Residue Changes in a Minibinder Against Polyhydroxyalkanoic Acid Synthase

The target is polyhydroxyalkanoic acid synthase, from the enzyme family that builds bacterial storage polyesters; the sequence used may be one domain of it. The binder is an 80-residue minibinder. All structures and binding outcomes here are computed by a prediction model, and none has been measured.

Target sequence: MSRPLVVSIPHRLGKDEAVRRLQAGLTRAARSVPVLSIDEERWEGDKMIFRVRALGQAAAGHVDVAEDHVRVEVVLPWLLQRFAEAAQAAIRSRGQRLLTKS
Starting binder sequence: NEEEEREMARLEENLDEFLEEVEEYEDEEDMQRFAARETARFARRIGNPRIVRLFAKLLRLYIFLVREARRDEEEEEQQQ

Structure prediction before any mutation:
């Protein structure tokens, strides 16, 4: 079993506003990623459970929204594990943009 | 099958080589030009178009991730 990639993104929006921004923008942000498609996205309060497909391989994870940060966990497919550092940095950068700009 | 396994092993090797070098390029256009050159070289050795297309998609995805990781208003301001 591959080790999950974990990214924590601080914010100053409070939980409700952060959830609203992610609900409004997360799917659009994910669709801008080349070769990525979303198989499932489900919100359960302040937690989102997702499954995406990249290059024919599934990646599953979740997003947990807290009052002062958002935590993303995802298990990368075997071939993409070598991308983990770049993916972590990209998720942090993109998440900060979603959570600090309107 | 054994031929596809060999082709995938070559893909992984070429991908690792690409990853070692691509981040030395600062400009996304230069990274994309490098990726196109490496994909063309890979395609000359691999007869399976599905494997070549997968390689190209991996390079494209990686360049996107690097670009997103580098986005910073201070870096943009300093580089201009």
């Amino acid at each position: 079993m591959s080790r999950p990639l974990v990214v924590s993104i601080p914010h100053r929006l409070g939980k409700d506003e952060a959830v609203r921004r992610l609900q409004a923008g997360l799917t659009r942000a994910a669709r801008s990623v080349p070769v990525l498609s979303i198989d499932e996205e489900r919100w359960e309060g302040d937690k989102m459970i997702f499954r995406v497909r990249a290059l024919g391989q599934a990646a599953a994870g979740h997003v947990d929204v807290a009052e002062d940060h958002v935590r993303v966990e995802v298990v990368l497919p075997w071939l993409l594990q070598r991308f983990a550092e770049a993916a972590q940095a990209a998720i942090r950068s993109r998440g900060q943009r979603l959570l600090t700009k309107s | 099958n054994e031929e596809e396994e060999r082709e995938m092993a070559r893909l992984e090797e070429n991908l690792d080589e690409f990853l070692e070098e691509v981040e030395e390029y600062e400009d996304e256009e230069d990274m994309q030009r490098f990726a196109a050159r490496e994909t063309a070289r890979f395609a000359r050795r691999i007869g399976n178009p599905r494997i070549v297309r997968l390689f190209a998609k991996l390079l494209r995805l990686y360049i996107f991730l690097v670009r997103e990781a580098r986005r910073d208003e201070e870096e943009e301001e300093q580089q201009q």

The site on the target is mostly helical. Its nonpolar part includes W78, L79, F83, A86, A87 and A90, with V33, P34, V35 and L55 at one edge. Around this lie the positive residues R82, R92, R94 and R97. The binder meets it with two helices. On helix 1, L15 and L19 pack on target R82 and F83, while E12 and D16 form salt bridges with R82. On helix 3, L54, L58, L61, Y62, F64 and L65 cover the nonpolar surface, and E68 reaches target S93 and R94. The starting design is the first baseline; a variant replaces it only when predicted to bind better.

1. Problem: Do the substitutions E12→K, L15→N and R71→K leave binding unchanged? Solution: No, predicted binding goes down, by a large margin, and the baseline stays. In the baseline, E12 packs on target W78 and pairs with R82, L15 packs on R82 and F83, and R71 lies near R94 and R97, like charge facing like. The variant has no reliable predicted placement, so its new contacts can't be read. One likely factor is charge: K12 would put a positive group opposite R82.

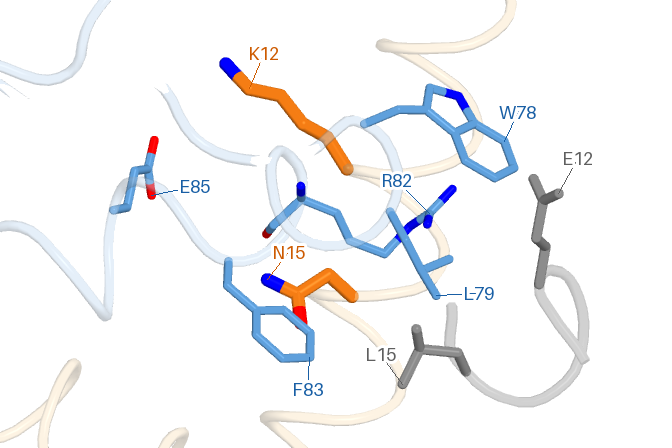
Binder substitutions L15→N and E12→K near target W78, R82 and F83, with old side chains gray, new ones orange and target residues blue. Dashes in these pictures mark polar contacts in a single prediction; some don't hold up in repeat predictions, and the text doesn't count them.

2. Problem: What is the net effect on binding when the baseline is altered to give the E13→R, L19→I variant? Solution: A net gain in predicted binding, and this variant becomes the baseline. Both residues are on helix 1. Position 13 has no steady target contact before or after. I19 packs on target R82 and F83 just as L19 did, being a nonpolar side chain of the same size. E12 now also packs on R82. These contacts hardly explain the gain, and the two substitutions can't be separated.

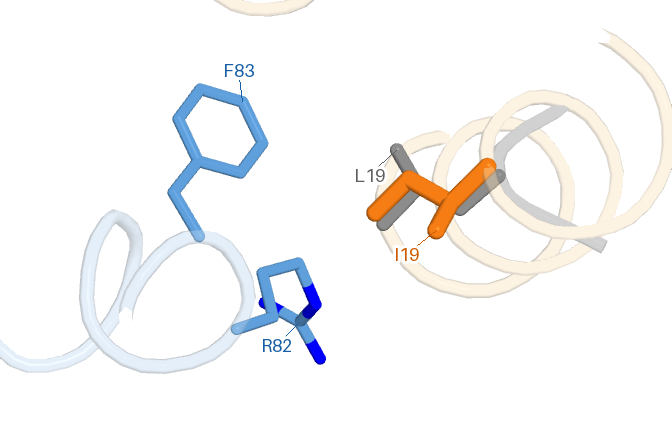
Binder substitution L19→I beside target R82 and F83.

3. Problem: Could R60→A, L61→M and A69→W give the binder a tighter hold on the target? Solution: No, a much looser hold is predicted, and the baseline stays. All three positions are on helix 3. In the baseline, R60 packs on target P34, L61 on V35 and F83, and A69 on A89. The variant's pose is too uncertain to show what replaces them. Size may matter at 69, where a bulky tryptophan takes the place of a small alanine that already sits against A89.

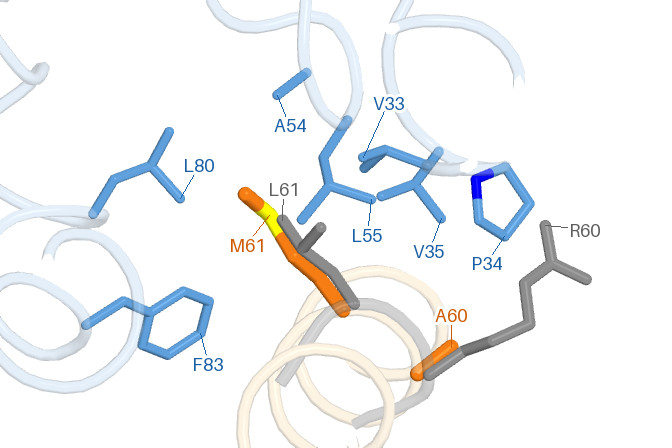
Binder substitutions L61→M and R60→A near target P34, V35 and F83.

4. Problem: Assuming the L11→Y, E68→V, R71→K variant were built, would it beat the baseline at binding the target? Solution: Probably not; it is predicted to fall far short, and the baseline stays. L11, on helix 1, only grazes target L79, and R71, on helix 3, has slight contact with S93 and R97. E68 does much more: it packs on A90, its backbone hydrogen-bonds to S93, and its side chain pairs with R94 and R97. No trustworthy pose emerges for the variant, but uncharged valine can't form those salt bridges, which probably counts against it.

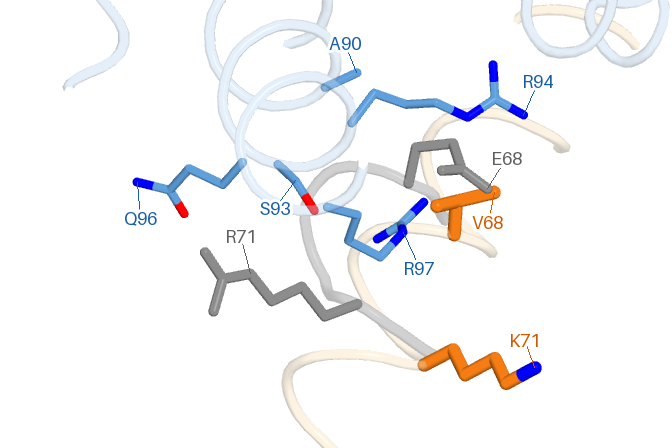
Binder substitutions E68→V and R71→K near target S93, R94 and R97.

5. Problem: Would E12→V and A69→G hurt how this binder sticks to the target? Solution: No, they are predicted to help, and this variant becomes the baseline. On helix 1, E12 gives up its packing and salt bridge with target R82, and V12 packs on W78 instead. On helix 3, A69 packs on A89, whereas G69 makes only light contact with A89, A90 and S93. Elsewhere, E75 gains a salt bridge with R97 as E68 loses its own. Nonpolar valine plausibly suits W78, though the gain belongs to the pair.

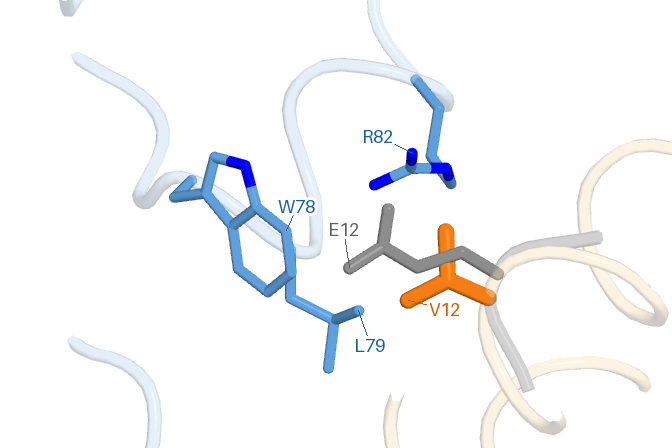
Binder substitution E12→V beside target W78 and R82.

6. Problem: Do E26→G, Y62→T and D72→G leave binding unchanged? Solution: No, predicted binding drops sharply, and the baseline stays. E26 is in a loop and has no steady target contact before or after. On helix 3, Y62 packs on target F83 and A86, but T62 only brushes F83. D72 packs on S93, and G72 has no steady contact. L15 and I19 also lose their packing on R82, and R60 loses P34. A likely contributor is threonine, which is smaller than tyrosine and has no aromatic ring to set against F83.

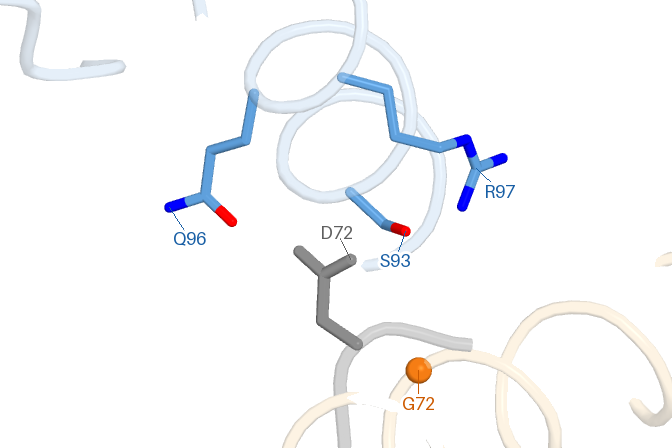
Binder substitution D72→G near target S93, Q96 and R97.

7. Problem: What is the net effect on binding when the baseline is altered to give the K57→N, L61→I variant? Solution: No net effect is predicted, so the baseline stays. Both positions are on helix 3. K57 packs on target V35 and L55; N57 keeps only L55. L61 packs on V35 and F83; I61 keeps both and adds L55. Away from the substitutions, R60 loses P34 and E75 loses its salt bridge with R97. Isoleucine is as nonpolar as leucine, which may be why this patch stays covered.

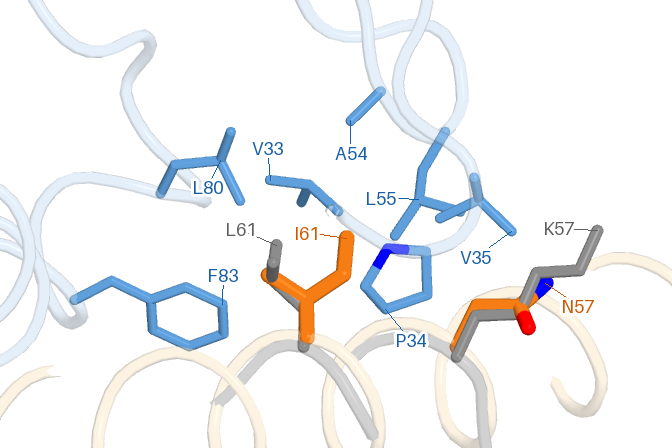
Binder substitutions L61→I and K57→N near target V35, L55 and F83.

8. Problem: Could I19→M, L54→W and G69→V give the binder a tighter hold on the target? Solution: No, the predicted hold is far looser, and the baseline stays. On helix 1, I19 packs on target R82 and F83, while M19 keeps only F83. On helix 3, W54 packs on L55 as L54 did, gaining no new partner for its size. G69 lightly touches A89, A90 and S93, and V69 packs on A89. L15 and R60 lose contacts with R82 and P34. Valine's extra bulk at 69 may crowd the helices, but the three substitutions can't be told apart.

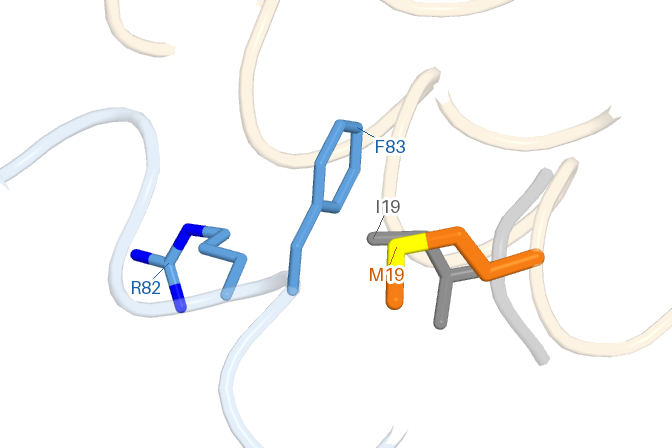
Binder substitution I19→M beside target R82 and F83.

9. Problem: Assuming the L15→W, L54→M variant were built, would it beat the baseline at binding the target? Solution: Probably not; it is predicted to fall far short, and the baseline stays. On helix 1, W15 still packs on target R82 and F83, as L15 does. On helix 3, L54 packs on L55, but M54 scarcely reaches it. M8 gains L79, while I19 loses F83 and E75 loses its salt bridge with R97. The larger tryptophan may displace its neighbor I19 from F83.

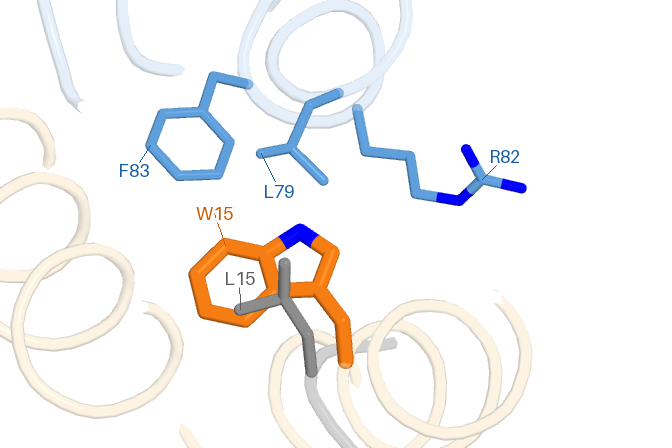
Binder substitution L15→W near target L79, R82 and F83.

10. Problem: Would L11→I and L61→M hurt how this binder sticks to the target? Solution: Yes, they are predicted to hurt, and the baseline stays. On helix 1, L11 has only a faint contact with target L79, and I11 has none that lasts. On helix 3, L61 packs on V35 and F83, and M61 keeps both while adding A54. V12 also gains packing on R82. On contacts alone this looks no poorer, so they do not explain the loss.

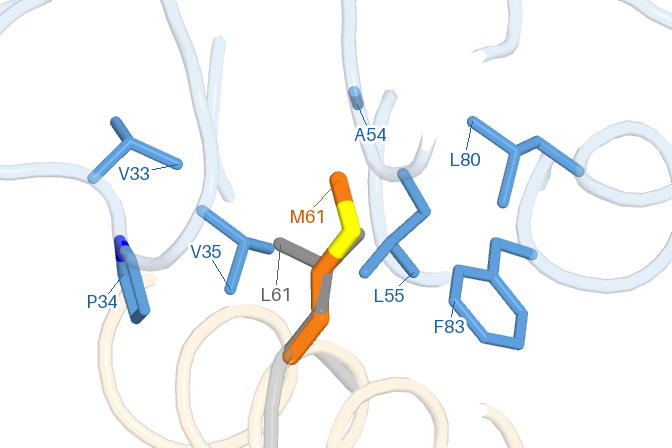
Binder substitution L61→M near target V35, A54 and F83.

11. Problem: Do R60→K, E68→L and R71→K leave binding unchanged? Solution: No, predicted binding goes down by a large margin, and the baseline stays. All three are on helix 3. R60 packs on target P34, and K60 holds nothing steadily. E68 packs on A90, makes a backbone hydrogen bond to S93 and pairs with R94; L68 keeps the first two but loses the salt bridge. R71 packs on R97 despite the like charge, and K71 has no steady contact. L15, F64 and L65 each lose a contact too. The missing negative charge opposite R94 is a likely part of the loss.

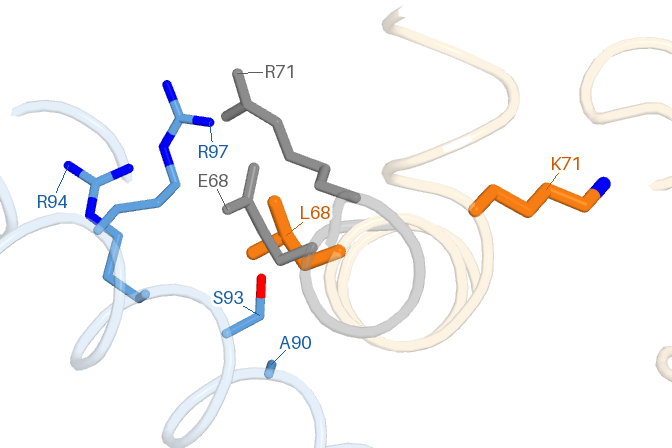
Binder substitutions E68→L and R71→K near target A90, S93, R94 and R97.

12. Problem: What is the net effect on binding when the baseline is altered to give the F64→I, D72→S variant? Solution: No net effect is predicted, and the baseline stays. On helix 3, F64 packs on target S32, V33 and P34, while the smaller I64 just touches V33. D72 packs on S93; S72 does too, and adds a backbone hydrogen bond to S93 and a hydrogen bond to Q96. L54, K57 and R60 lose packing on L55, V35 and P34. The polar gains at 72 may offset the nonpolar losses.

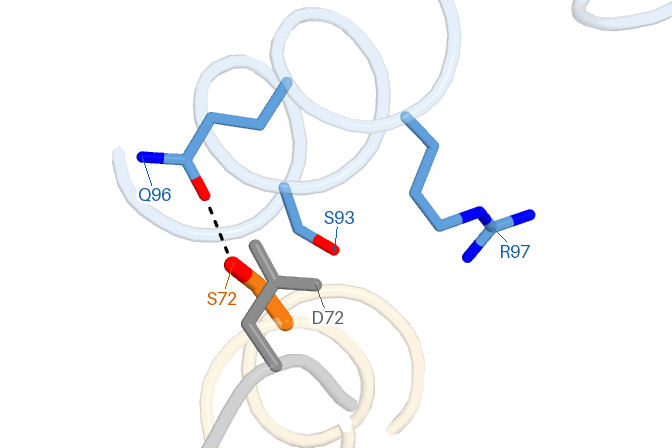
Binder substitution D72→S near target S93 and Q96.

13. Problem: Could V12→G, F64→Y and G69→A give the binder a tighter hold on the target? Solution: No, a far looser hold is predicted, and the baseline stays. On helix 1, V12 packs on target W78; G12 loses that and makes a backbone hydrogen bond to R82. On helix 3, Y64 keeps F64's packing on S32, V33 and P34 and adds hydrogen bonds to S32. A69, like G69, has only light contact, now with A89 and S93. L54 loses L55. Glycine has no side chain to cover W78, which may outweigh the new hydrogen bonds.

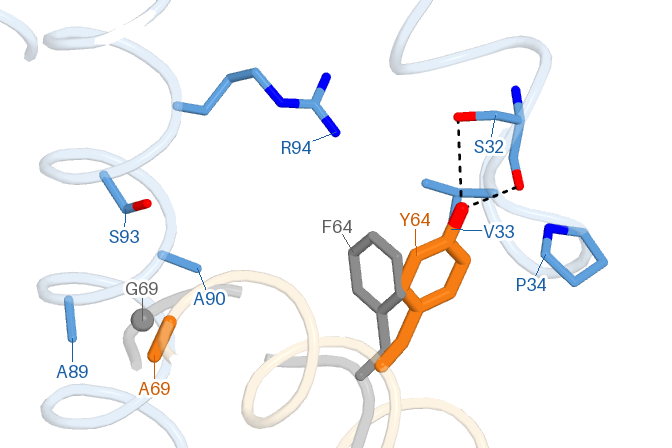
Binder substitutions F64→Y and G69→A near target S32, V33, P34 and A89.

14. Problem: Assuming the K57→G, R67→A, D72→G variant were built, would it beat the baseline at binding the target? Solution: Most likely, yes; a gain is predicted, and this variant becomes the baseline. All three are on helix 3. K57 packs on target V35 and L55, and G57 touches them only lightly. Position 67 has no steady contact either way. D72 packs on S93, while G72 makes a backbone hydrogen bond to it. R60 loses P34, but E68 adds a hydrogen bond to S93 and packing on S93 and R94. That stronger role for an acidic residue beside R94 may help, though no one substitution can take the credit.

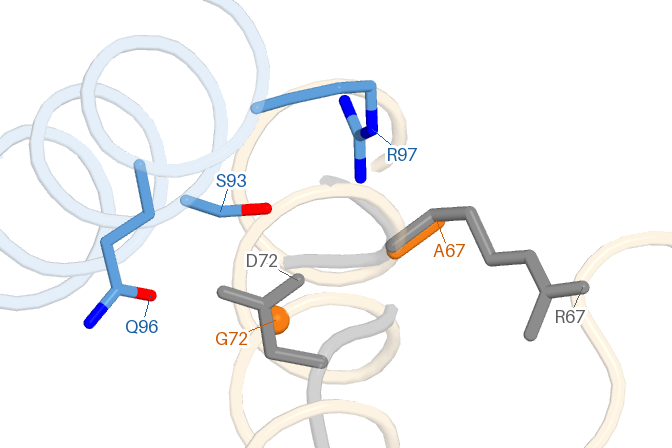
Binder substitutions D72→G and R67→A near target S93, Q96 and R97.

15. Problem: Would Y62→W and L65→A hurt how this binder sticks to the target? Solution: Yes, they are predicted to hurt badly, and the baseline stays. Both are on helix 3. W62 packs on target F83 and A86, as Y62 does. L65 packs on F83, A86, A87 and A90, but A65 reaches only A86. Alanine is probably too small to cover the surface that leucine fills.

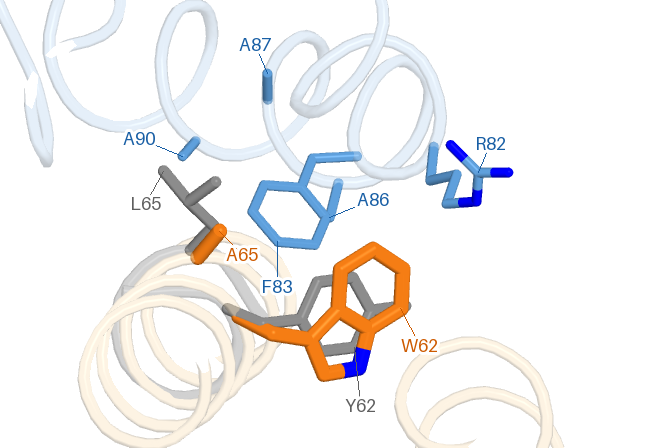
Binder substitutions L65→A and Y62→W near target F83, A86, A87 and A90.

16. Problem: Do L58→M and Y62→I leave binding unchanged? Solution: No, predicted binding falls a long way, and the baseline stays. On helix 3, M58 packs on target L55, L79 and F83, exactly as L58 does. Y62 packs on F83 and A86, while I62 keeps only F83. M8 gains L79 and V12 gains R82, but L54 loses L55. Losing tyrosine's aromatic ring beside F83 may be part of the cause.

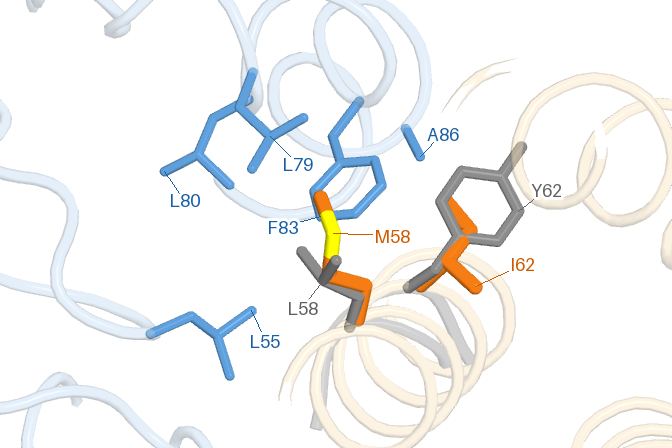
Binder substitutions L58→M and Y62→I near target L55, L79, F83 and A86.

The best design overall is the variant from problem 14. It differs from the start by E12→V, E13→R, L19→I, K57→G, R67→A, A69→G and D72→G, and is predicted to bind far better than the start.

Final binder sequence: NEEEEREMARLVRNLDEFIEEVEEYEDEEDMQRFAARETARFARRIGNPRIVRLFAGLLRLYIFLVAEGRRGEEEEEQQQ

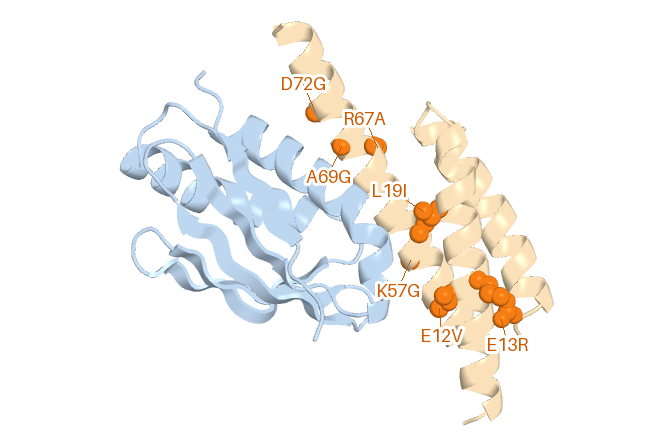
The whole final complex, with the target pale blue, the binder pale orange and the side chains that differ from the start shown as orange spheres.

What does this target want from a binder? Every variant combined substitutions, so these lessons are what the predictions favor, not proven effects of single residues. The center of the interface is nonpolar. On helix 1, the predictions favor valine at 12 against target W78, leucine at 15 and isoleucine at 19 against R82 and F83. On helix 3, they favor leucine at 54, 58 and 65, and tyrosine at 62; every replacement tried at these four positions came in a losing variant. Position 61 also favors leucine, though isoleucine came out even in one pair. Phenylalanine at 64 suits S32, V33 and P34, yet isoleucine there was also part of an even result.

The target's arginines call for negative charge. D16 pairs with R82, E68 with R94 and R97, E75 with R97 and E76 with R92. Both uncharged replacements at 68 lost heavily, though each came with R71→K. Arginine at 71 is best left alone, for reasons the contacts do not show.

Position 69 favors glycine; alanine, valine and tryptophan there all appeared in losing variants. Position 72 is less certain: glycine was in one losing and one winning variant, and serine in an even one. Lysine at 57 seems dispensable. The main things to avoid are a positive residue at 12, a polar or oversized one at 15, bulk at 69 and loss of the acid at 68.